The target was a C-type lectin domain-containing protein from Unidentata. Its site combined one face of a helix, rich in leucine and tyrosine, with a neighbouring strand and charged loops.

Target sequence: MGPLVYVSLWFLSFFVGATEGNTCPREWLRYQGNCYGFFQKKLSWHEAEIECQQYGHGTHLASILARPETLLLSKYISIYKKESGVDVWIGLHDIRHNGNWRWTDESVYNYKAWIRGEPNNLWTSEYCVALRASTGHKGWIDAVCKKQKAFLCKREF

Starting minibinder, 66 residues: DNSPKAGDPDISPEERARTRSMMLDLQAVEDNFIAEHGPWNTPESKALFAKKFAEFEEAIARKYPQ

Predicted complex (target, then binder):
Amino acid sequence: MGPLVYVSLWFLSFFVGATEGNTCPREWLRYQGNCYGFFQKKLSWHEAEIECQQYGHGTHLASILARPETLLLSKYISIYKKESGVDVWIGLHDIRHNGNWRWTDESVYNYKAWIRGEPNNLWTSEYCVALRASTGHKGWIDAVCKKQKAFLCKREF
Amino acid sequence: DNSPKAGDPDISPEERARTRSMMLDLQAVEDNFIAEHGPWNTPESKALFAKKFAEFEEAIARKYPQ
């Protein structure tokens, strides 16, 4: 029996339902103790954060804390996206306008994936962070929090 | 269980099957990496994952041509 057969059995167990409490909802990505859901309805950043919190205890707009996480999420979004050119809200923000970026899930901010020239730091209007579609959702932009975008939720399991 | 459903329910059965197959392949990337290299949290293992992911992206492009 090769590794492929083992992986297939593992996937079947995963999709048949939760058996040990570390499964994710259908069509959510599982990665390193987290579940990620990509939602294509467009909401403001604050509405999206509230929506994520309604999907379960400890669920927030997604933090992205490492390059592998960026790569997996970029591919996950590409698999499900129906509309091209749509930016995606993530949980990074500077709502206090003090130059300190923070994750809504309280993860440590030390990994950065800003595109060149970002944050462009328009001092009055761009305090929320999205994945830019033109980068394959790998690069970050700061954006006006009231703009309506697709969004990405994350929770630990 | 009324867990929220991600994705887009308005796609054709063929597109849904393709999407599901691609998700299974994506999900296997982490599982295969952990089985071979263990869980990662070091710069070296993160760099190795990025290299393996590039190989995966080439494979998926061949398996799911446009």

The binder's first helix lay across target L29, L72, Y76, I79 and Y80, while its second covered target P68, L71, L72 and K75. Its N-terminal loop and the loop between the helices touched the edges of the site. All structures and shifts in binding described here were computed, and none was checked by experiment.

Round 1 tried E57K, and with it the predicted affinity fell sharply. Binder E57, in the second helix, had only grazed target K75 and K138, yet the variant could not be placed reliably. A positive charge beside two lysines may have been repelled.

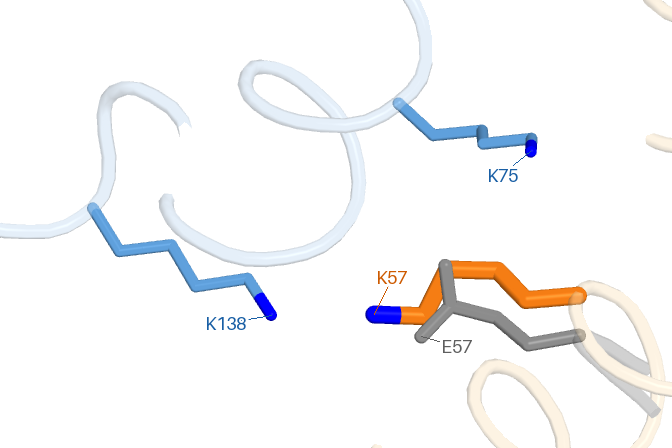
E57K laid onto the earlier pose near target K75 and K138, with the old side chain gray, the new one orange and target residues blue. Each close-up shows one of several predicted models, with close polar atoms joined by dashes; a bond that most other predictions lack is treated as absent in the text.

In round 2, the T19R variant was predicted to bind better, and it became the current lead. Threonine in the first helix had rested against target Y80. Arginine kept that contact, added target I79 and hydrogen-bonded to the I79 backbone, probably thanks to its longer reach.

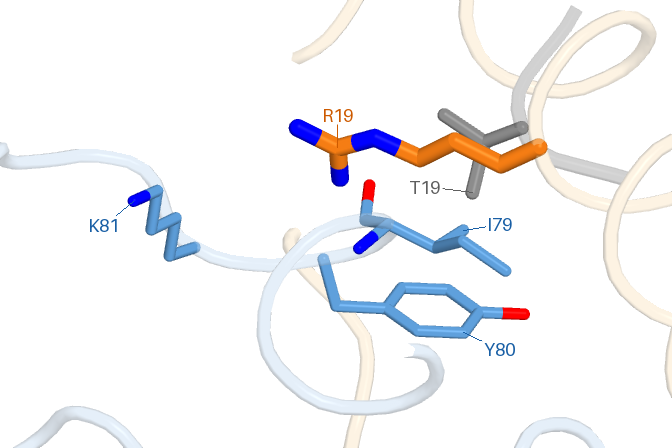
T19R beside target I79, Y80 and K81.

Taken alone, W40V in round 3 looked likely to tighten modelled binding, and it was carried forward. Tryptophan in the connecting loop had touched target Y31, Q32, P68 and L72, hydrogen-bonding to Y31. Valine kept the P68 contact and bonded through its own backbone to Q32, while binder S3 gained target P25. A smaller residue may have let the loop settle better.

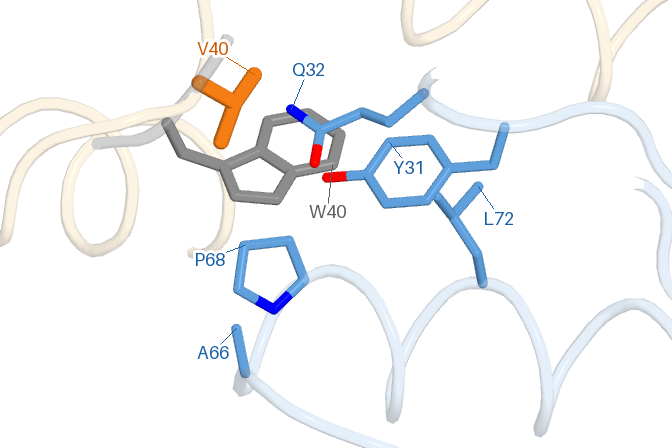
W40V among target Y31, Q32, P68 and L72.

Round 4 combined D8E, F53W and E57G, and owing to these changes the modelled complex weakened greatly. Binder position 8 traded a salt bridge with target K82 for a place near the like-charged target E27. In the second helix, tryptophan kept phenylalanine's partners, while glycine lost a faint contact with target K75. No single change could be blamed.

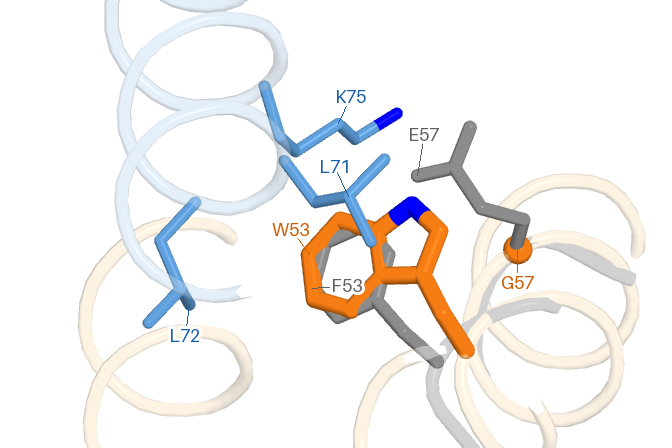
F53W and E57G near target L71, L72 and K75.

Round 5's mutant was D8Y; predicted binding was preserved, and the current lead stayed. Tyrosine in the N-terminal loop gave up the salt bridge to target K82 and leaned on target Q40 and Y80, apparently an even exchange.

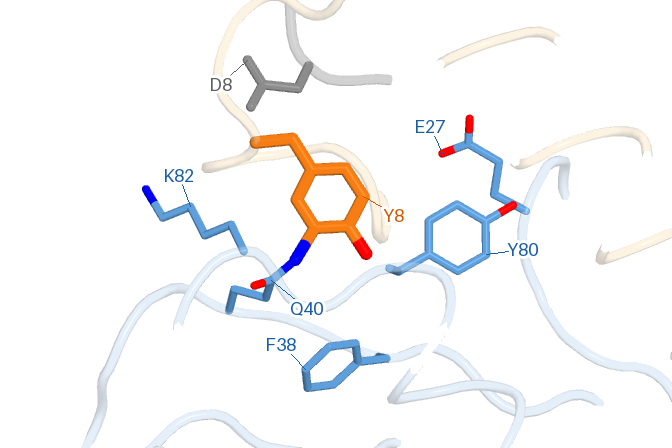
D8Y with target Q40, Y80 and K82.

Round 6 assessed M23F, and the computed verdict was a gain. Both side chains reached from the first helix to target L29, Y76 and Y80, but phenylalanine exchanged target I79 for E27 and W28. Binder L26 picked up I79, and binder S3 left target P25. A broad ring seemed to suit this aromatic patch, and F23 joined R19 and V40 in the current lead.

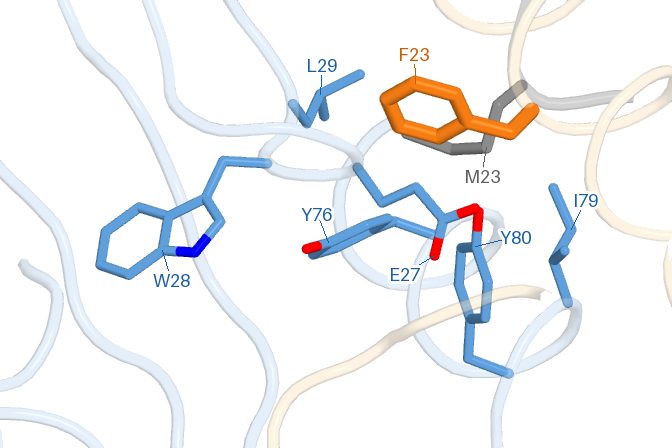
M23F among target E27, W28, L29, Y76 and Y80.

With S3P, P4L and A50E in round 7, predicted affinity stayed about where it was. In the N-terminal loop, proline met target F38 and F39, and leucine moved from F39 to target Y80. Glutamate in the second helix formed a salt bridge with target R67, while binder K46 lost target A66. The new contacts brought no net benefit, and none of the changes was kept.

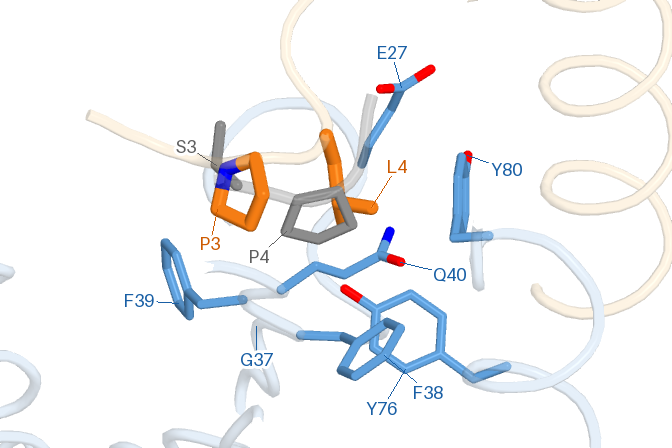
S3P and P4L near target F38, F39 and Y80.

The K46F variant of round 8 was predicted to bind about equally and was set aside. Either side chain lay against target A66 and P68, suggesting that this second-helix position did not need its charge.

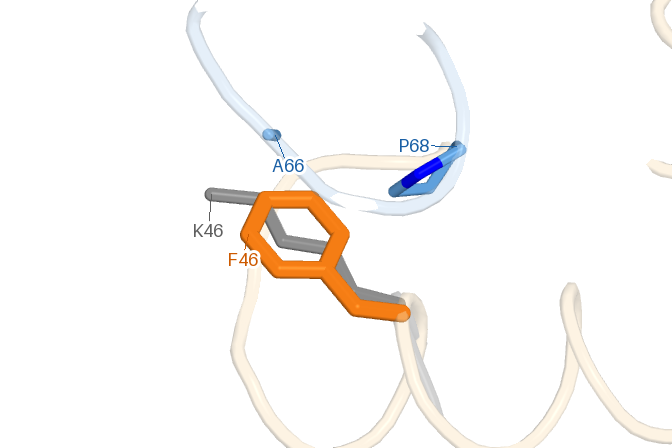
K46F beside target A66 and P68.

On its own, L26K in round 9 was expected to bind far less tightly than the current lead. Leucine in the first helix had nestled among target L29, L72, K75, Y76 and I79; with lysine, no dependable arrangement emerged. Burying a charge in that largely hydrophobic hollow was the likely cost.

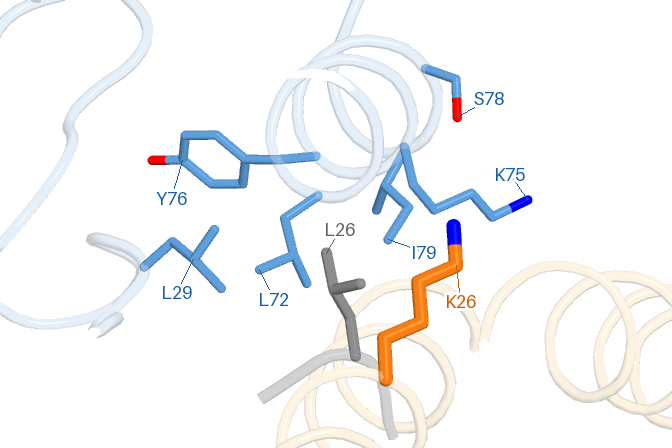
L26K laid onto the earlier pose among target L29, L72, K75, Y76 and I79.

Owing to F23V in round 10, the predicted complex weakened severely. Valine touched only target I79 and Y80, abandoning E27, W28, L29 and Y76, and the binder shifted position. It was probably too short for the space that methionine and phenylalanine had filled.

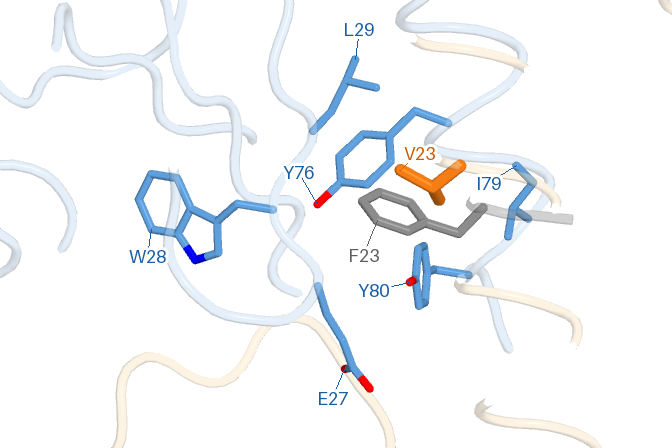
F23V with target W28, L29, Y76, I79 and Y80.

Round 11's mutant was Q27Y; predicted binding was greatly diminished. Glutamine in the first helix had hydrogen-bonded to the backbone of target R30. Tyrosine still bonded to R30, but no longer to its backbone, and binder L26 lost target L72. The bulky ring may have disturbed the helix's fit against the strand.

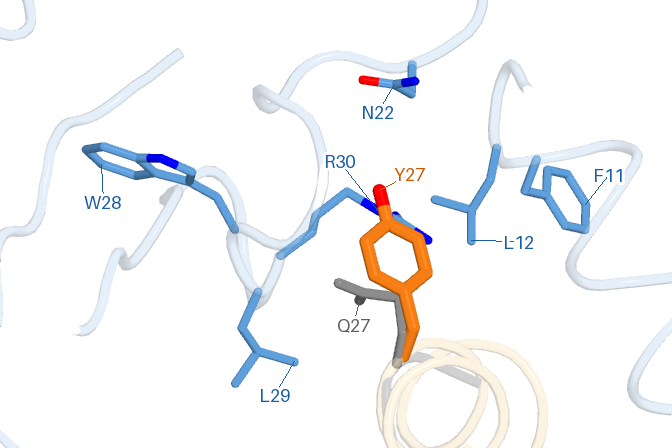
Q27Y near target W28, L29 and R30, with the old binder laid onto the new pose.

Round 12 assessed R19Y, and the computed verdict was a heavy loss. Arginine had lain against target I79, whereas the tyrosine variant had no trustworthy placement. A rigid ring perhaps fitted poorly here, though no contacts were available to show why.

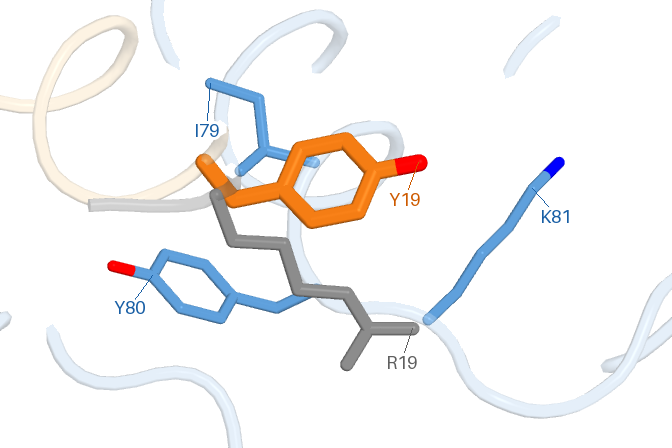
R19Y laid onto the earlier pose beside target I79, Y80 and K81.

With P4R, Q27A and F49Y in round 13, predicted affinity dropped steeply. Binder P4 had touched target F39, binder Q27 had held the target R30 backbone, and binder F49 had covered target P68 and L72. The variant's position was uncertain. Losing the backbone bond would have echoed round 11, but the three effects could not be separated.

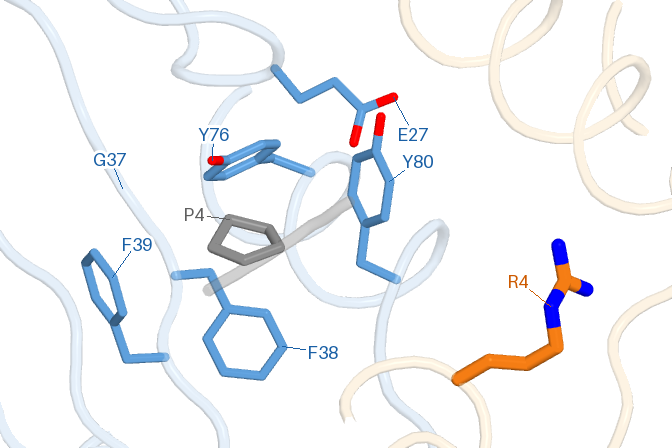
P4R laid onto the earlier pose near target F38, F39 and Y80.

The V40Y variant of round 14 was predicted to bind worse. Tyrosine touched target Y31 and P68, but the loop's backbone bond to target Q32 disappeared. Tryptophan had also lacked that bond, supporting the inference that large rings held this loop in a less favorable position.

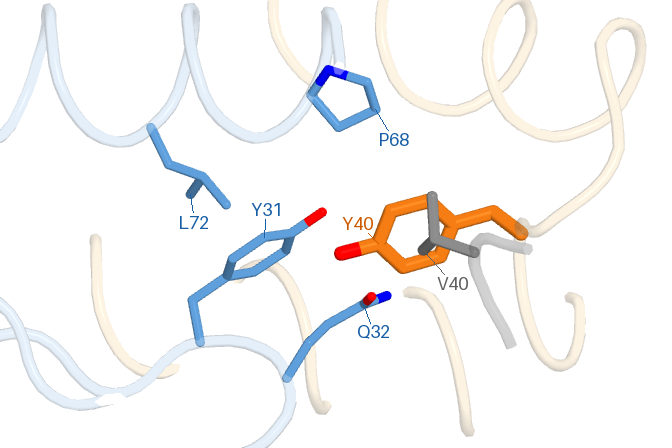
V40Y among target Y31, Q32 and P68.

Taken alone, P4L in round 15 was expected to bind about as tightly as the current lead, which was retained. Leucine exchanged target F39 for F38, Y76 and Y80. As in round 7, new packing by the N-terminal loop brought no clear advantage.

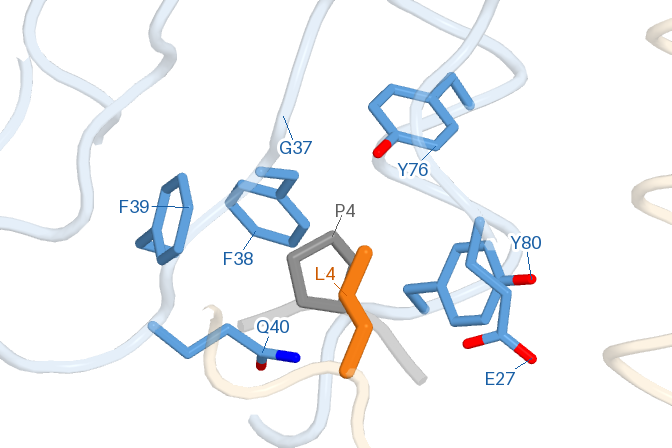
P4L with target F38, F39, Y76 and Y80.

Round 16 combined N2H, K5D and E30P, and owing to these changes the modelled complex strengthened. Histidine lay against target W28 and Y55, its backbone bonding to W28. Aspartate touched target Y80, though near the like-charged target E27. Proline in the first helix gave up a bond to the target Q32 backbone, kept target Y31 and added L72. Binder D10 also gained a salt bridge with target K82. All three changes entered the current lead, their individual contributions unknown.

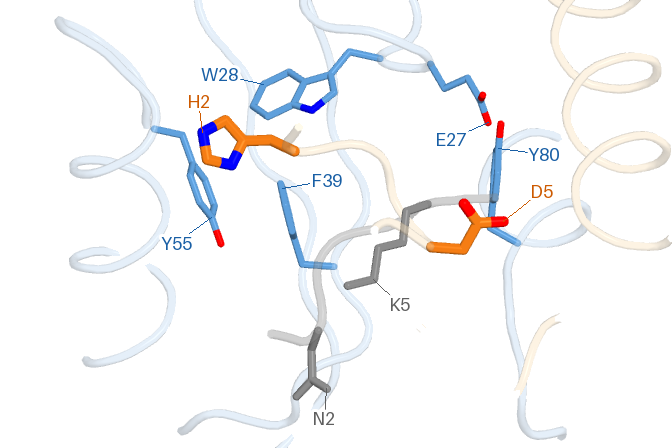
N2H and K5D near target E27, W28, Y55 and Y80, with the old binder laid onto the new pose.

Round 17's mutant was D10E; predicted binding was preserved, and aspartate stayed. Either acid paired with target K82 from the N-terminal loop, so side-chain length seemed to matter little.

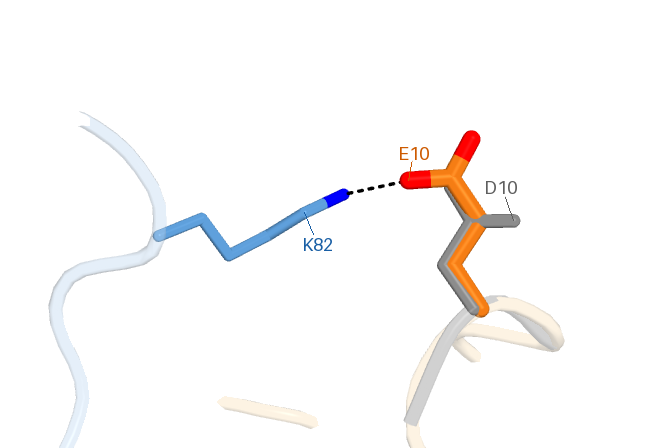
D10E beside target K82.

Round 18 assessed F23Y, and the computed verdict was neutral, leaving phenylalanine in place. Tyrosine kept target E27, W28 and Y80 and hydrogen-bonded to the W28 backbone, but lost target L29 and Y76. The polar gain may have balanced the lost packing.

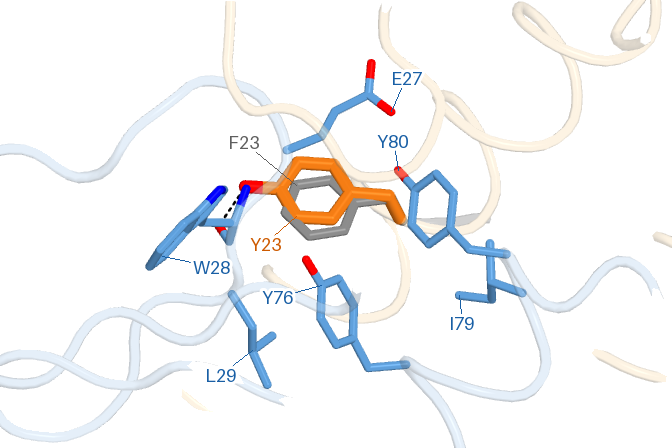
F23Y among target E27, W28, L29, Y76 and Y80.

The best design overall came from round 16. It carried N2H, K5D, T19R, M23F, E30P and W40V, and was predicted to bind far better than the start.

Its sequence: DHSPDAGDPDISPEERARRRSMFLDLQAVPDNFIAEHGPVNTPESKALFAKKFAEFEEAIARKYPQ

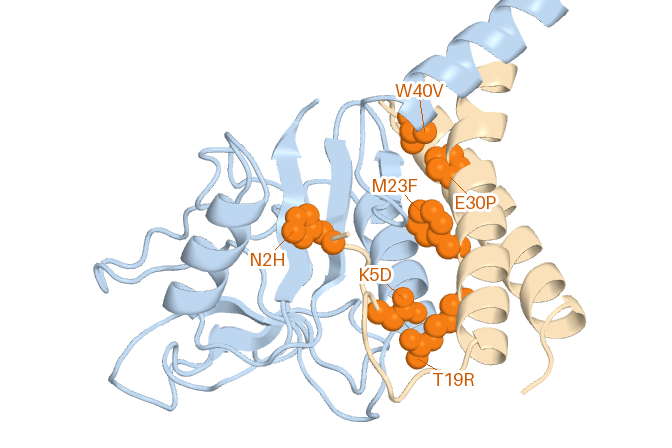
The final complex, with the target pale blue, the binder pale orange and side chains that differ from the start as orange spheres.

Against this target, the predictions favored a hydrophobic centre: phenylalanine or tyrosine at binder position 23 and leucine at 26, over the patch around target L29, Y76, I79 and Y80. Binder F49 and F53 extended that surface along the target helix, though neither was changed alone. Around the centre, they favored residues that made hydrogen bonds involving backbone: arginine at 19, glutamine at 27 and a compact valine at 40. Binder acids D8, D10 and E57 faced target lysines, although D8 was replaceable, and binder H2, D5 and P30 were supported only as a set. The choices to avoid were lysine at binder position 26 or 57, a short side chain at 23, tyrosine at 19 or 27, and a large aromatic ring at 40.